Q: The surface at issue is a mostly greasy patch, formed by helices and the loops beside them, on a carrier domain-containing protein from Piscirickettsiaceae. A 77-residue minibinder covers it. Here are the two starting sequences.
Target: MTQSAQTLTDIEAALIECIQDSAGQQGTLTSTSNFVQSGLLDSFAILSLIMQLEQQFAIKFTIDELANTELQTVSGMAQAIADKLAQNASN
Starting binder: SLRRLVRRLRRIVAREIERDPRIREVRILVVGDEVVAGLRAPGRNPYFIGLFRRNGRLIERRKDEDGRVEEREIPDN

A model of the two together, with the target as the first chain:
């Protein structure tokens, strides 16, 4: 198992916790659900989550990435974060 | 149209930065039929501005740093 796979699992767990905290206790969340388009989160909560992730992981998302529906799932967002962290480390 | 909402929101955000040049983080996102901006100065909580249409009227929604939400109709120009 590579270091990236373990980091991905940690990122997914953190993301699920953040989304569930924002959605309260009414939403059902899977790693493949689109948490942006599902209506699970208020639009301000979505943006707050993104800004929190950027701060927590010291990364930046582009407008194109945030518009990409594949990145609007837990697994897709976590992979994008992992990719950005790998880019930072490889410099 | 969402394009018009984005343009209007960018003008509103520009005024926010003019009033408080300490703002360092700005993010804009389209969610469904709403466009939203998050703004933050260092050491403070972010605040949010959203624009959407309700019954043909242009509505501005704001969430302040304490989490209080207010809505108002604004001119559609």
């Amino acid at each position: 198992m590579t270091q990236s796979a373990q980091t991905l699992t940690d990122i997914e767990a953190a993301l699920i916790e953040c989304i569930q905290d924002s959605a309260g206790q009414q939403g059902t969340l899977t790693s493949t659900s689109n948490f942006v388009q599902s209506g699970l989160l208020d639009s301000f909560a979505i943006l707050s989550l993104i800004m929190q992730l950027e701060q927590q992981f010291a990364i930046k998302f582009t407008i194109d990435e945030l518009a990409n529906t594949e990145l609007q799932t837990v697994s897709g967002m976590a992979q994008a974060i992992a990719d950005k962290l790998a880019q930072n480390a490889s410099n | 149209s969402l394009r018009r909402l984005v343009r209007r929101l960018r003008r509103i955000v520009a005024r926010e930065i003019e009033r408080d040049p300490r703002i360092r983080e700005v993010r804009i996102l389209v969610v469904g039929d709403e466009v939203v901006a998050g703004l933050r100065a260092p050491g403070r909580n972010p605040y949010f501005i959203g624009l959407f249409r309700r019954n043909g009227r242009l509505i501005e929604r704001r969430k302040d740093e304490d989490g209080r939400v207010e809505e108002r109709e604004i001119p559609d120009n």
What holds them together?

A: First, a caution: the structures are computed, and each verdict is a prediction model's reading of the interface, not a laboratory measurement. In the starting model, the binder lays four strands against the target. On strand 1, Arg27 pairs with the target's Glu54, Leu29 touches Leu47 and Leu66, and Val31 touches Ser43. On strand 2, Glu34 hydrogen-bonds to Ser43 and Val36 covers Phe44 and Leu47. Phe48 on strand 3 covers Phe44, Leu47 and Ser48. On strand 4, Arg61 pairs with Asp42, and Lys63 rests on Phe44.

Q: Take p.Arg62His on strand 4. Arg62 only grazes the target's Phe44. How is the thermodynamic favourability of binding affected?

A: It is predicted to stay about the same, so the parent remains the starting design. His62 grazes Phe44 just as the arginine did, and the binder's Val36 picks up Ser43. A residue with so little contact probably has little to lose.

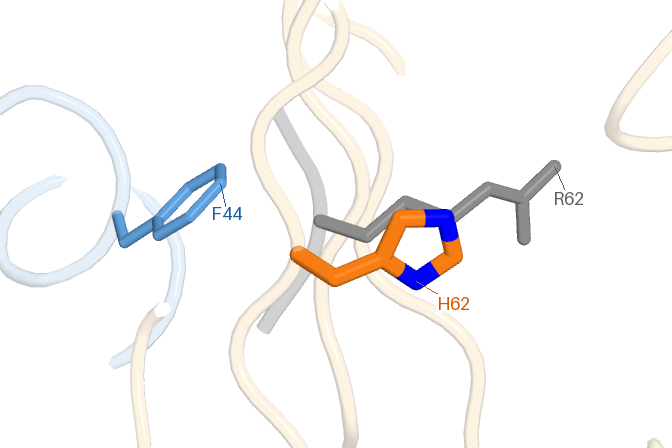
Close-up of p.Arg62His near the target's Phe44, with the old side chain gray, the new one orange and the target blue. Throughout, dashed lines are the polar contacts of just the one model drawn; the text goes by what most predictions agree on, which may be fewer bonds.

Q: The next trial pairs p.Ala37Gly with p.Arg40Pro, both on strand 2. Ala37 grazes Leu47; Arg40 lies on Met51 and hydrogen-bonds to Gln55. Do the changes hurt binding?

A: No, predicted binding is essentially unchanged, and the parent stays. Gly37 still grazes Leu47, while Pro40 has no steady target contact. Elsewhere, Leu29 reaches Ile46 and Phe48 reaches Met51, which may offset what Arg40 gave up.

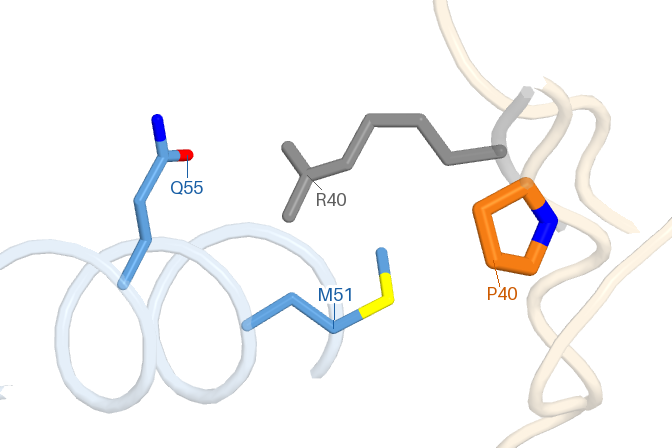
Close-up of p.Arg40Pro beside the target's Met51 and Gln55.

Q: Thinking about p.Arg61Tyr on strand 4. Arg61 forms a salt bridge with Asp42, hydrogen-bonds to Ser43 and lies against Phe44. Worth it?

A: Probably not; binding is predicted to fall a long way, and the parent stays. The model finds no placement it trusts, so there are no new contacts to read. The likely reason is charge: tyrosine is aromatic but cannot replace arginine's positive partner for Asp42.

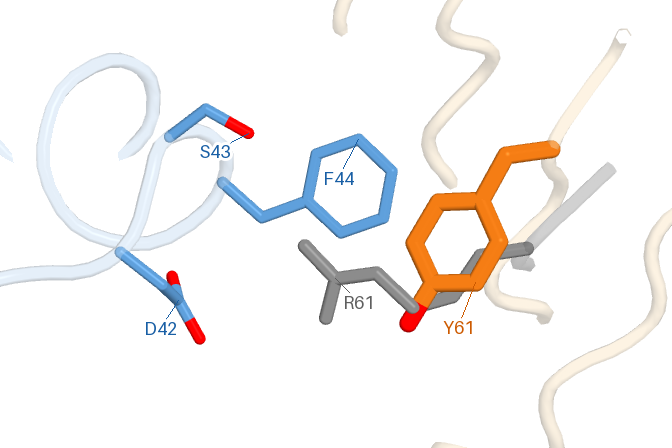
Close-up of p.Arg61Tyr with the target's Asp42, Ser43 and Phe44.

Q: Now p.Gly38Ala on strand 2 with p.Phe48Ile on strand 3. Gly38 grazes Leu47 and Met51; Phe48 covers Phe44, Leu47 and Ser48. Is this variant an improvement or a regression over the parent?

A: A regression, by the prediction, so neither change is kept. Again the model offers no dependable pose. Isoleucine is greasy but lacks phenylalanine's aromatic ring, which may matter beside Phe44, though the trial cannot separate the two changes.

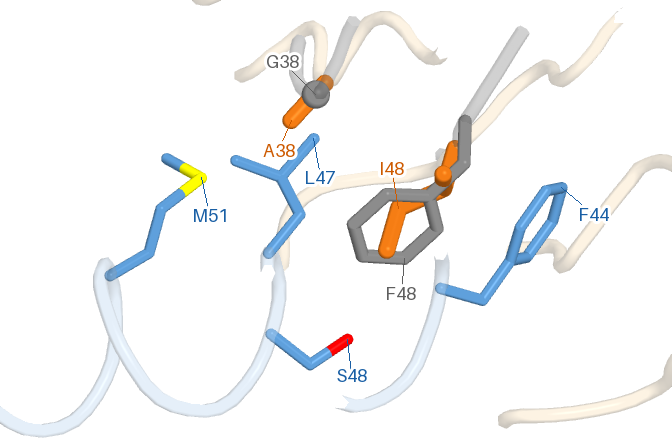
Close-up of p.Gly38Ala and p.Phe48Ile with the target's Phe44, Leu47, Ser48 and Met51.

Q: How does favourability respond to p.Val31Ile on strand 1 plus p.Arg40Glu on strand 2? Val31 touches Ser43; Arg40 has the Met51 and Gln55 contacts already described.

A: It is predicted to go up, and both changes carry forward into a new parent. Ile31 now touches the target's Val36, Ser43, Ile46 and Leu47, while Glu40 has no steady contact. Val6 and Ile28 reach Ile63, and Leu29 gains Ile50 but loses Leu66. The larger isoleucine probably covers more greasy surface, but the gain belongs to the pair.

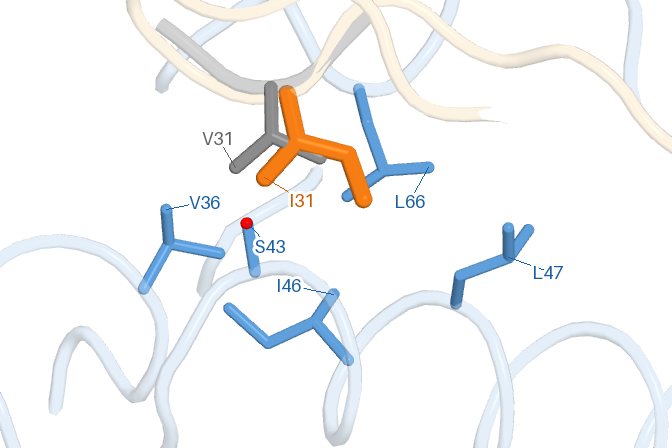
Close-up of p.Val31Ile, with the old binder laid onto the new pose, near the target's Val36, Ser43, Ile46, Leu47 and Leu66.

Q: From that parent, the next trial combines p.Ile31Val, p.Gly38Ala and p.Phe48Ala. Ile31 has the four contacts just listed, Gly38 grazes Leu47, and Phe48 covers Phe44 and Leu47. Does this hurt binding?

A: Yes, severely, according to the prediction; the parent stays. No trustworthy pose emerges. Positions 31 and 48 both shrink, so lost greasy contact is a fair inference, with the blame shared among three changes.

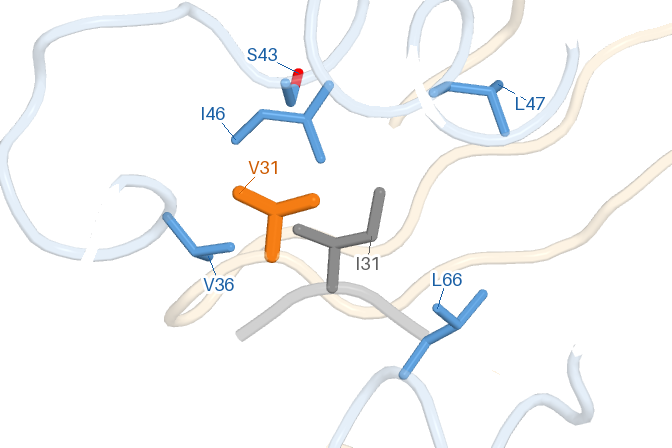
Close-up of p.Ile31Val near the target's Val36, Ser43, Ile46, Leu47 and Leu66.

Q: And p.Leu29Thr on strand 1 with p.Glu34Asn on strand 2? Leu29 touches Leu47, Ile50 and Ile63; Glu34 hydrogen-bonds to Ser43. Worth it?

A: Probably not; a large drop in binding is predicted, and the parent stays. Thr29 touches only Leu66, and Asn34 rests on Ser43 without the hydrogen bond. Val6 and Ile28 also lose Ile63. Threonine is smaller and more polar than leucine, a likely poor match for this greasy surface, but the pair is not separated.

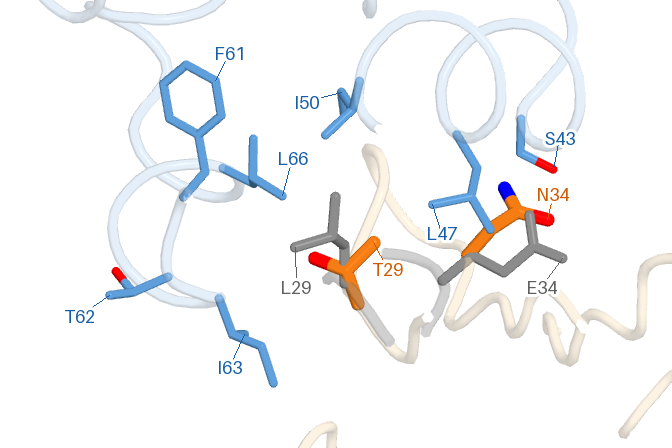
Close-up of p.Leu29Thr and p.Glu34Asn with the target's Ser43, Leu47, Ile50, Phe61, Thr62, Ile63 and Leu66.

Q: Next, p.Val6Leu on helix 1 and p.Ile28Thr on strand 1. Both old residues touch the target's Ile63. Improvement or regression?

A: A steep regression, as predicted, and the parent stays. Leu6 has no steady contact and Thr28 only grazes Ile63. Val30 loses its backbone hydrogen bond with Ile63, and Leu29 swaps Ile63 for Leu66. Polar threonine probably suits Ile63 poorly, though Leu6 may share the blame.

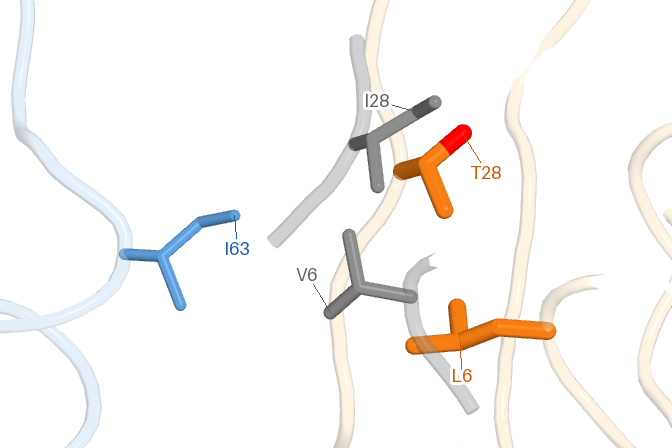
Close-up of p.Val6Leu and p.Ile28Thr near the target's Ile63.

Q: What happens to favourability with p.Phe48Tyr, p.Arg61Ala and p.Lys63His together? Phe48 covers Phe44 and Leu47, Arg61 holds Asp42, Ser43 and Phe44, and Lys63 rests on Phe44.

A: It is predicted to go down sharply, so the parent stays. Tyr48 keeps its contacts and adds Ser48, including a hydrogen bond, and His63 stays on Phe44. Ala61, however, only grazes Phe44. The whole pose shifts, and Val6 and Ile28 lose Ile63. Losing arginine's charge next to Asp42 is a likely contributor, but not an isolated one.

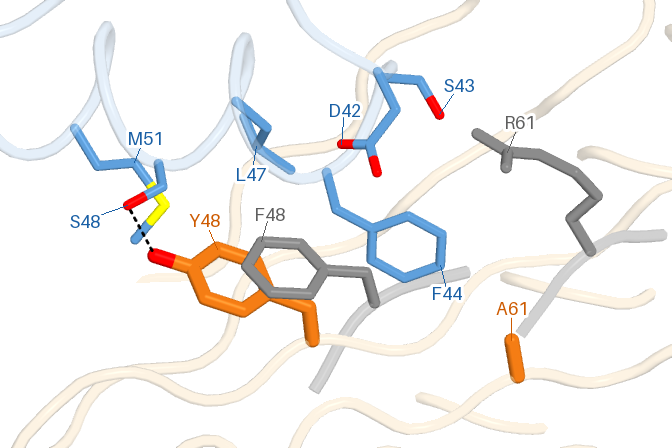
Close-up of p.Phe48Tyr and p.Arg61Ala with the target's Asp42, Ser43, Phe44, Leu47, Ser48 and Met51.

Q: Then p.Glu34Asp, p.Phe48Ile and p.Arg62Val. Glu34 hydrogen-bonds to Ser43, Phe48 covers Phe44 and Leu47, and Arg62 grazes Phe44. Do they hurt binding?

A: Yes, predicted binding falls far, and the parent stays. Yet Asp34 keeps the hydrogen bond, Ile48 touches Phe44, Leu47, Ser48 and Met51, and Val62 still grazes Phe44. Those local contacts don't explain the fall. The pose does shift, costing Val6 and Ile28 their hold on Ile63 and Arg27 its contact with Met51.

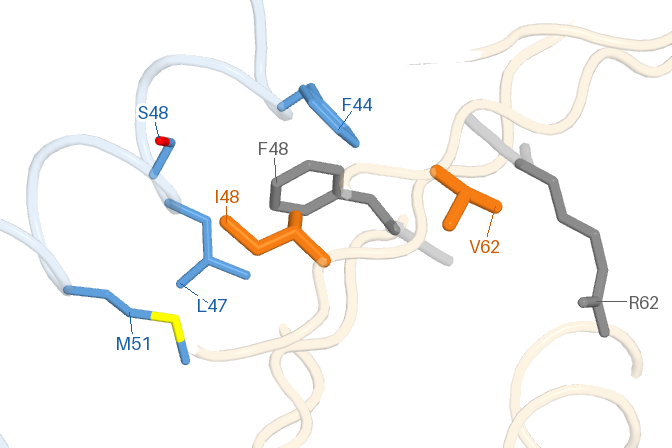
Close-up of p.Phe48Ile and p.Arg62Val with the target's Phe44, Leu47, Ser48 and Met51.

Q: Consider p.Val36Leu and p.Gly38Asn on strand 2 with p.Arg62His on strand 4. The binder's Val36 covers Phe44 and Leu47; Gly38 grazes Leu47 and Arg62 grazes Phe44. Worth it?

A: Probably, yes. A gain in binding is predicted, and all three changes join the parent. Leu36 keeps both contacts and adds Ser43, Asn38 now lies on Met51, and His62 grazes Phe44 as before. Longer side chains at 36 and 38 probably cover more of the target, though their shares can't be divided.

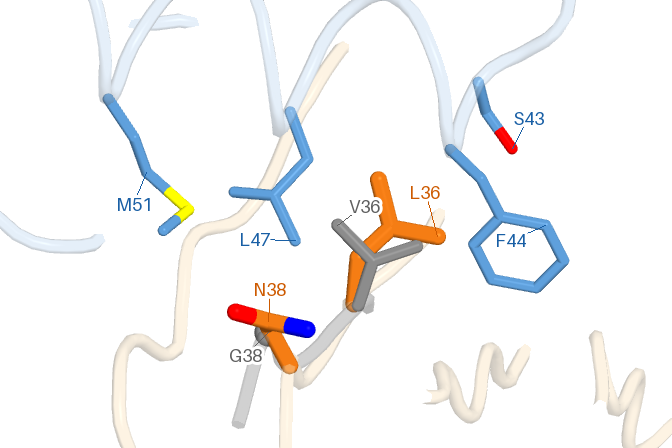
Close-up of p.Val36Leu and p.Gly38Asn with the target's Ser43, Phe44, Leu47 and Met51.

Q: On helix 1, p.Arg10Lys replaces a residue that grazes Ile63. Improvement or regression?

A: Neither; it is predicted to perform on par, and the parent stays. Lys10 grazes Ile63 too. The change keeps the positive charge at a spot with little contact, which plausibly explains the result.

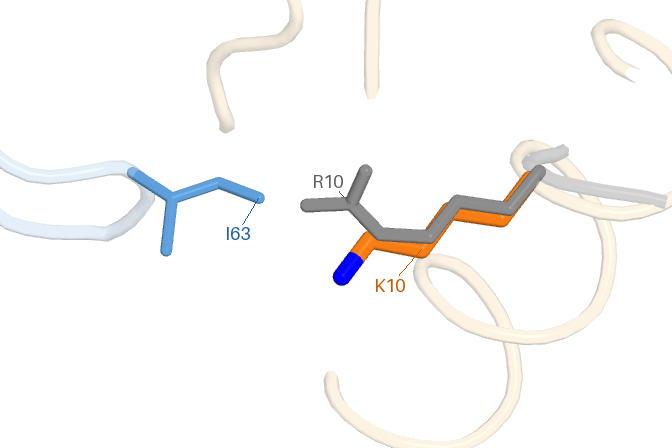
Close-up of p.Arg10Lys near the target's Ile63.

Q: How does p.Arg27Ser on strand 1 affect favourability? Arg27 lies on Met51, forms a salt bridge with Glu54 and hydrogen-bonds to the backbone of Phe61, despite sitting near like-charged Lys60.

A: It is predicted to drop a long way, and the parent stays. The model gives no pose worth reading. Serine is short and uncharged, so it probably can't replace the pairing with Glu54.

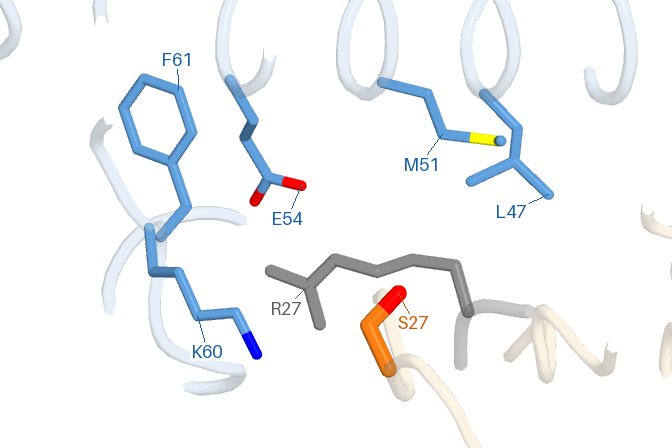
Close-up of p.Arg27Ser with the target's Leu47, Met51, Glu54, Lys60 and Phe61.

Q: Next come neighbours on strand 1, p.Leu29Ala and p.Val30Phe. Leu29 touches Leu47, Ile50 and Ile63; Val30 touches Ile63, Asp64 and Ala67 and makes a backbone hydrogen bond with Ile63. Do they hurt binding?

A: Yes, a fall is predicted, and the parent stays. Ala29 merely grazes Leu47, Ile63 and Leu66. Phe30 keeps Ile63 and Ala67, but the backbone hydrogen bond is gone, and Val6 and Ile28 lose Ile63. Alanine is probably too small at 29; the part played by Phe30 is unclear.

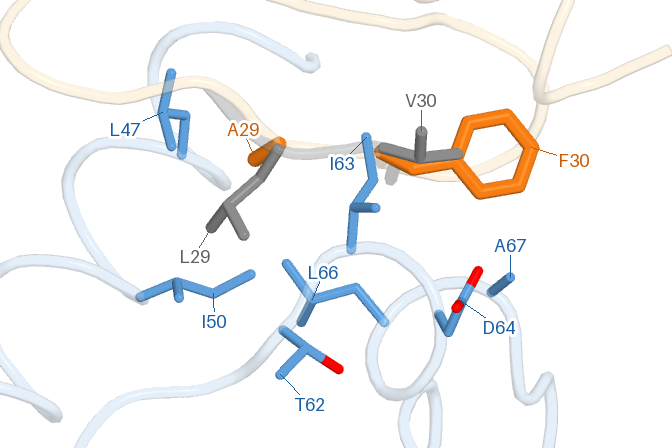
Close-up of p.Leu29Ala and p.Val30Phe with the target's Leu47, Ile50, Thr62, Ile63, Asp64, Leu66 and Ala67.

Q: Thinking about p.Val35Ala on strand 2, where Val35 has no steady target contact. Worth it?

A: Probably, yes. Binding is predicted to improve, and the change joins the parent. Ala35 doesn't touch the target steadily either, and Val30 even loses its contacts with Ile63 and Ala67. The contacts don't explain this gain.

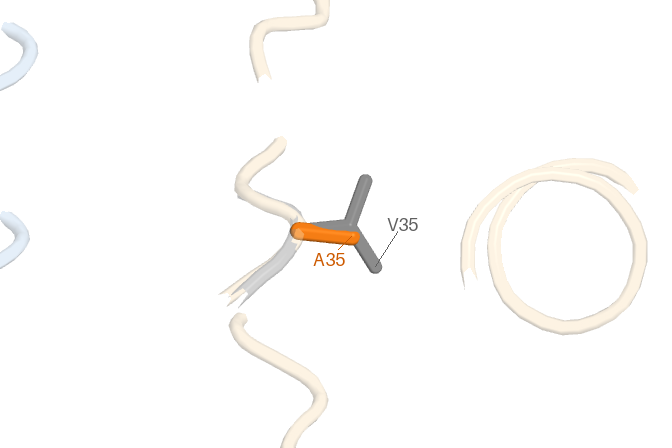
Close-up of p.Val35Ala, with no target residue close enough to be drawn.

Q: Now p.Ile31Val, p.Asn38Gly and p.Gly50Ser. Ile31 touches the target's Val36, Ile46, Leu47 and Leu66, Asn38 lies on Met51, and Gly50 on strand 3 grazes Phe44. Improvement or regression?

A: A large regression is predicted, and the parent stays. Val31 loses Leu47 and Gly38 only grazes it. Ser50 settles on Phe44, Arg27 gains contact with Glu54, and Glu40 touches Met51. Those additions don't compensate; the smaller residues at 31 and 38 probably cover too little, with Ser50's role unresolved.

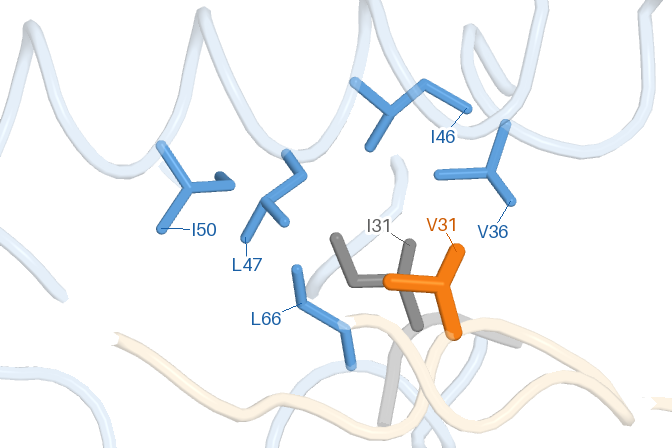
Close-up of p.Ile31Val with the target's Val36, Ile46, Leu47, Ile50 and Leu66.

Q: How is favourability affected by p.Leu29Ala with p.Arg61Ala? Leu29 touches Leu47, Ile50 and Ile63; Arg61 hydrogen-bonds to Ser43 and lies on Phe44.

A: It is predicted to go down a long way, so the parent stays. Ala29 grazes Leu47 and Leu66, and Ala61 grazes Phe44. Ile28 loses Ile63, and so does Val30's backbone hydrogen bond. Alanine is small and uncharged, so it probably replaces neither old side chain, though the trial doesn't apportion the loss.

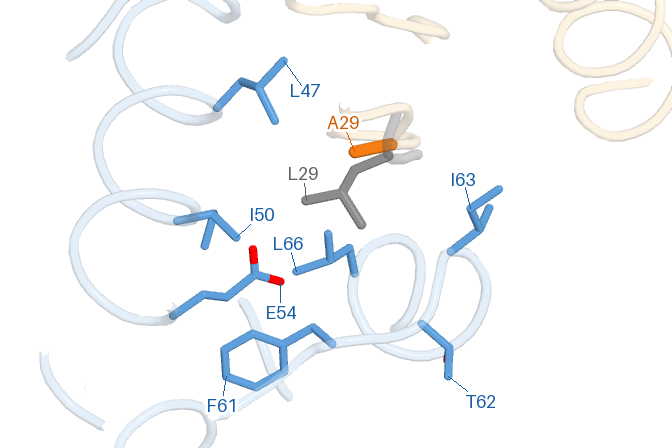
Close-up of p.Leu29Ala with the target's Leu47, Ile50, Glu54, Phe61, Thr62, Ile63 and Leu66.

Q: On strand 3, p.Phe48Thr goes with p.Ile49Val. Phe48 covers Phe44 and Leu47; Ile49 grazes Phe44. Do they hurt binding?

A: Yes, binding is predicted to fall, and the parent stays. Thr48 keeps Phe44 but loses Leu47, as does Leu36, while Val49 still grazes Phe44. Threonine's smaller, more polar side chain is the likelier cause, but the pair was tried together.

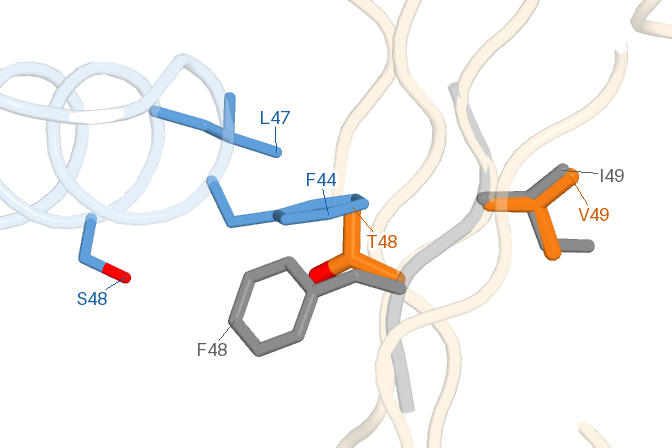
Close-up of p.Phe48Thr and p.Ile49Val with the target's Phe44, Leu47 and Ser48.

Q: Which design ends up best?

A: The parent that gained p.Val35Ala. It also carries p.Val31Ile, p.Val36Leu, p.Gly38Asn, p.Arg40Glu and p.Arg62His, and is predicted to bind far better than the starting design.
Final binder: SLRRLVRRLRRIVAREIERDPRIREVRILVIGDEALANLEAPGRNPYFIGLFRRNGRLIERHKDEDGRVEEREIPDN

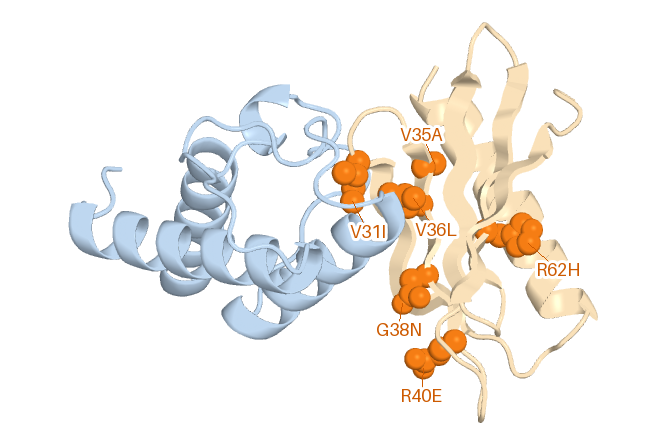
The whole final complex, with the target pale blue, the binder pale orange and the side chains that differ from the start shown as orange spheres.

Q: So what does this target want from a binder?

A: The predictions favor greasy side chains over its greasy patch, framed by well-placed charges. Arg27, facing Glu54, and Arg61, beside Asp42 and Ser43, have the clearest support, since a single change at either is predicted to cost a great deal. Keep leucine at 29 and phenylalanine at 48: every replacement tried there fell, though always alongside other changes. Isoleucine at 31 and leucine at 36 arrived in improving groups, and returning 31 to valine appeared only in failing ones. Asparagine at 38 has similar shared support. Keeping Glu34, Val6 and Ile28 is prudent, on thinner evidence.

Avoid small or polar replacements on the greasy strand positions, and don't trust a local contact count alone: isoleucine at 48 kept its contacts in one failing group. Positions 10 and 62 tolerate lysine and histidine respectively, and 40 seems flexible. Alanine at 35 is favored for reasons the contacts don't show.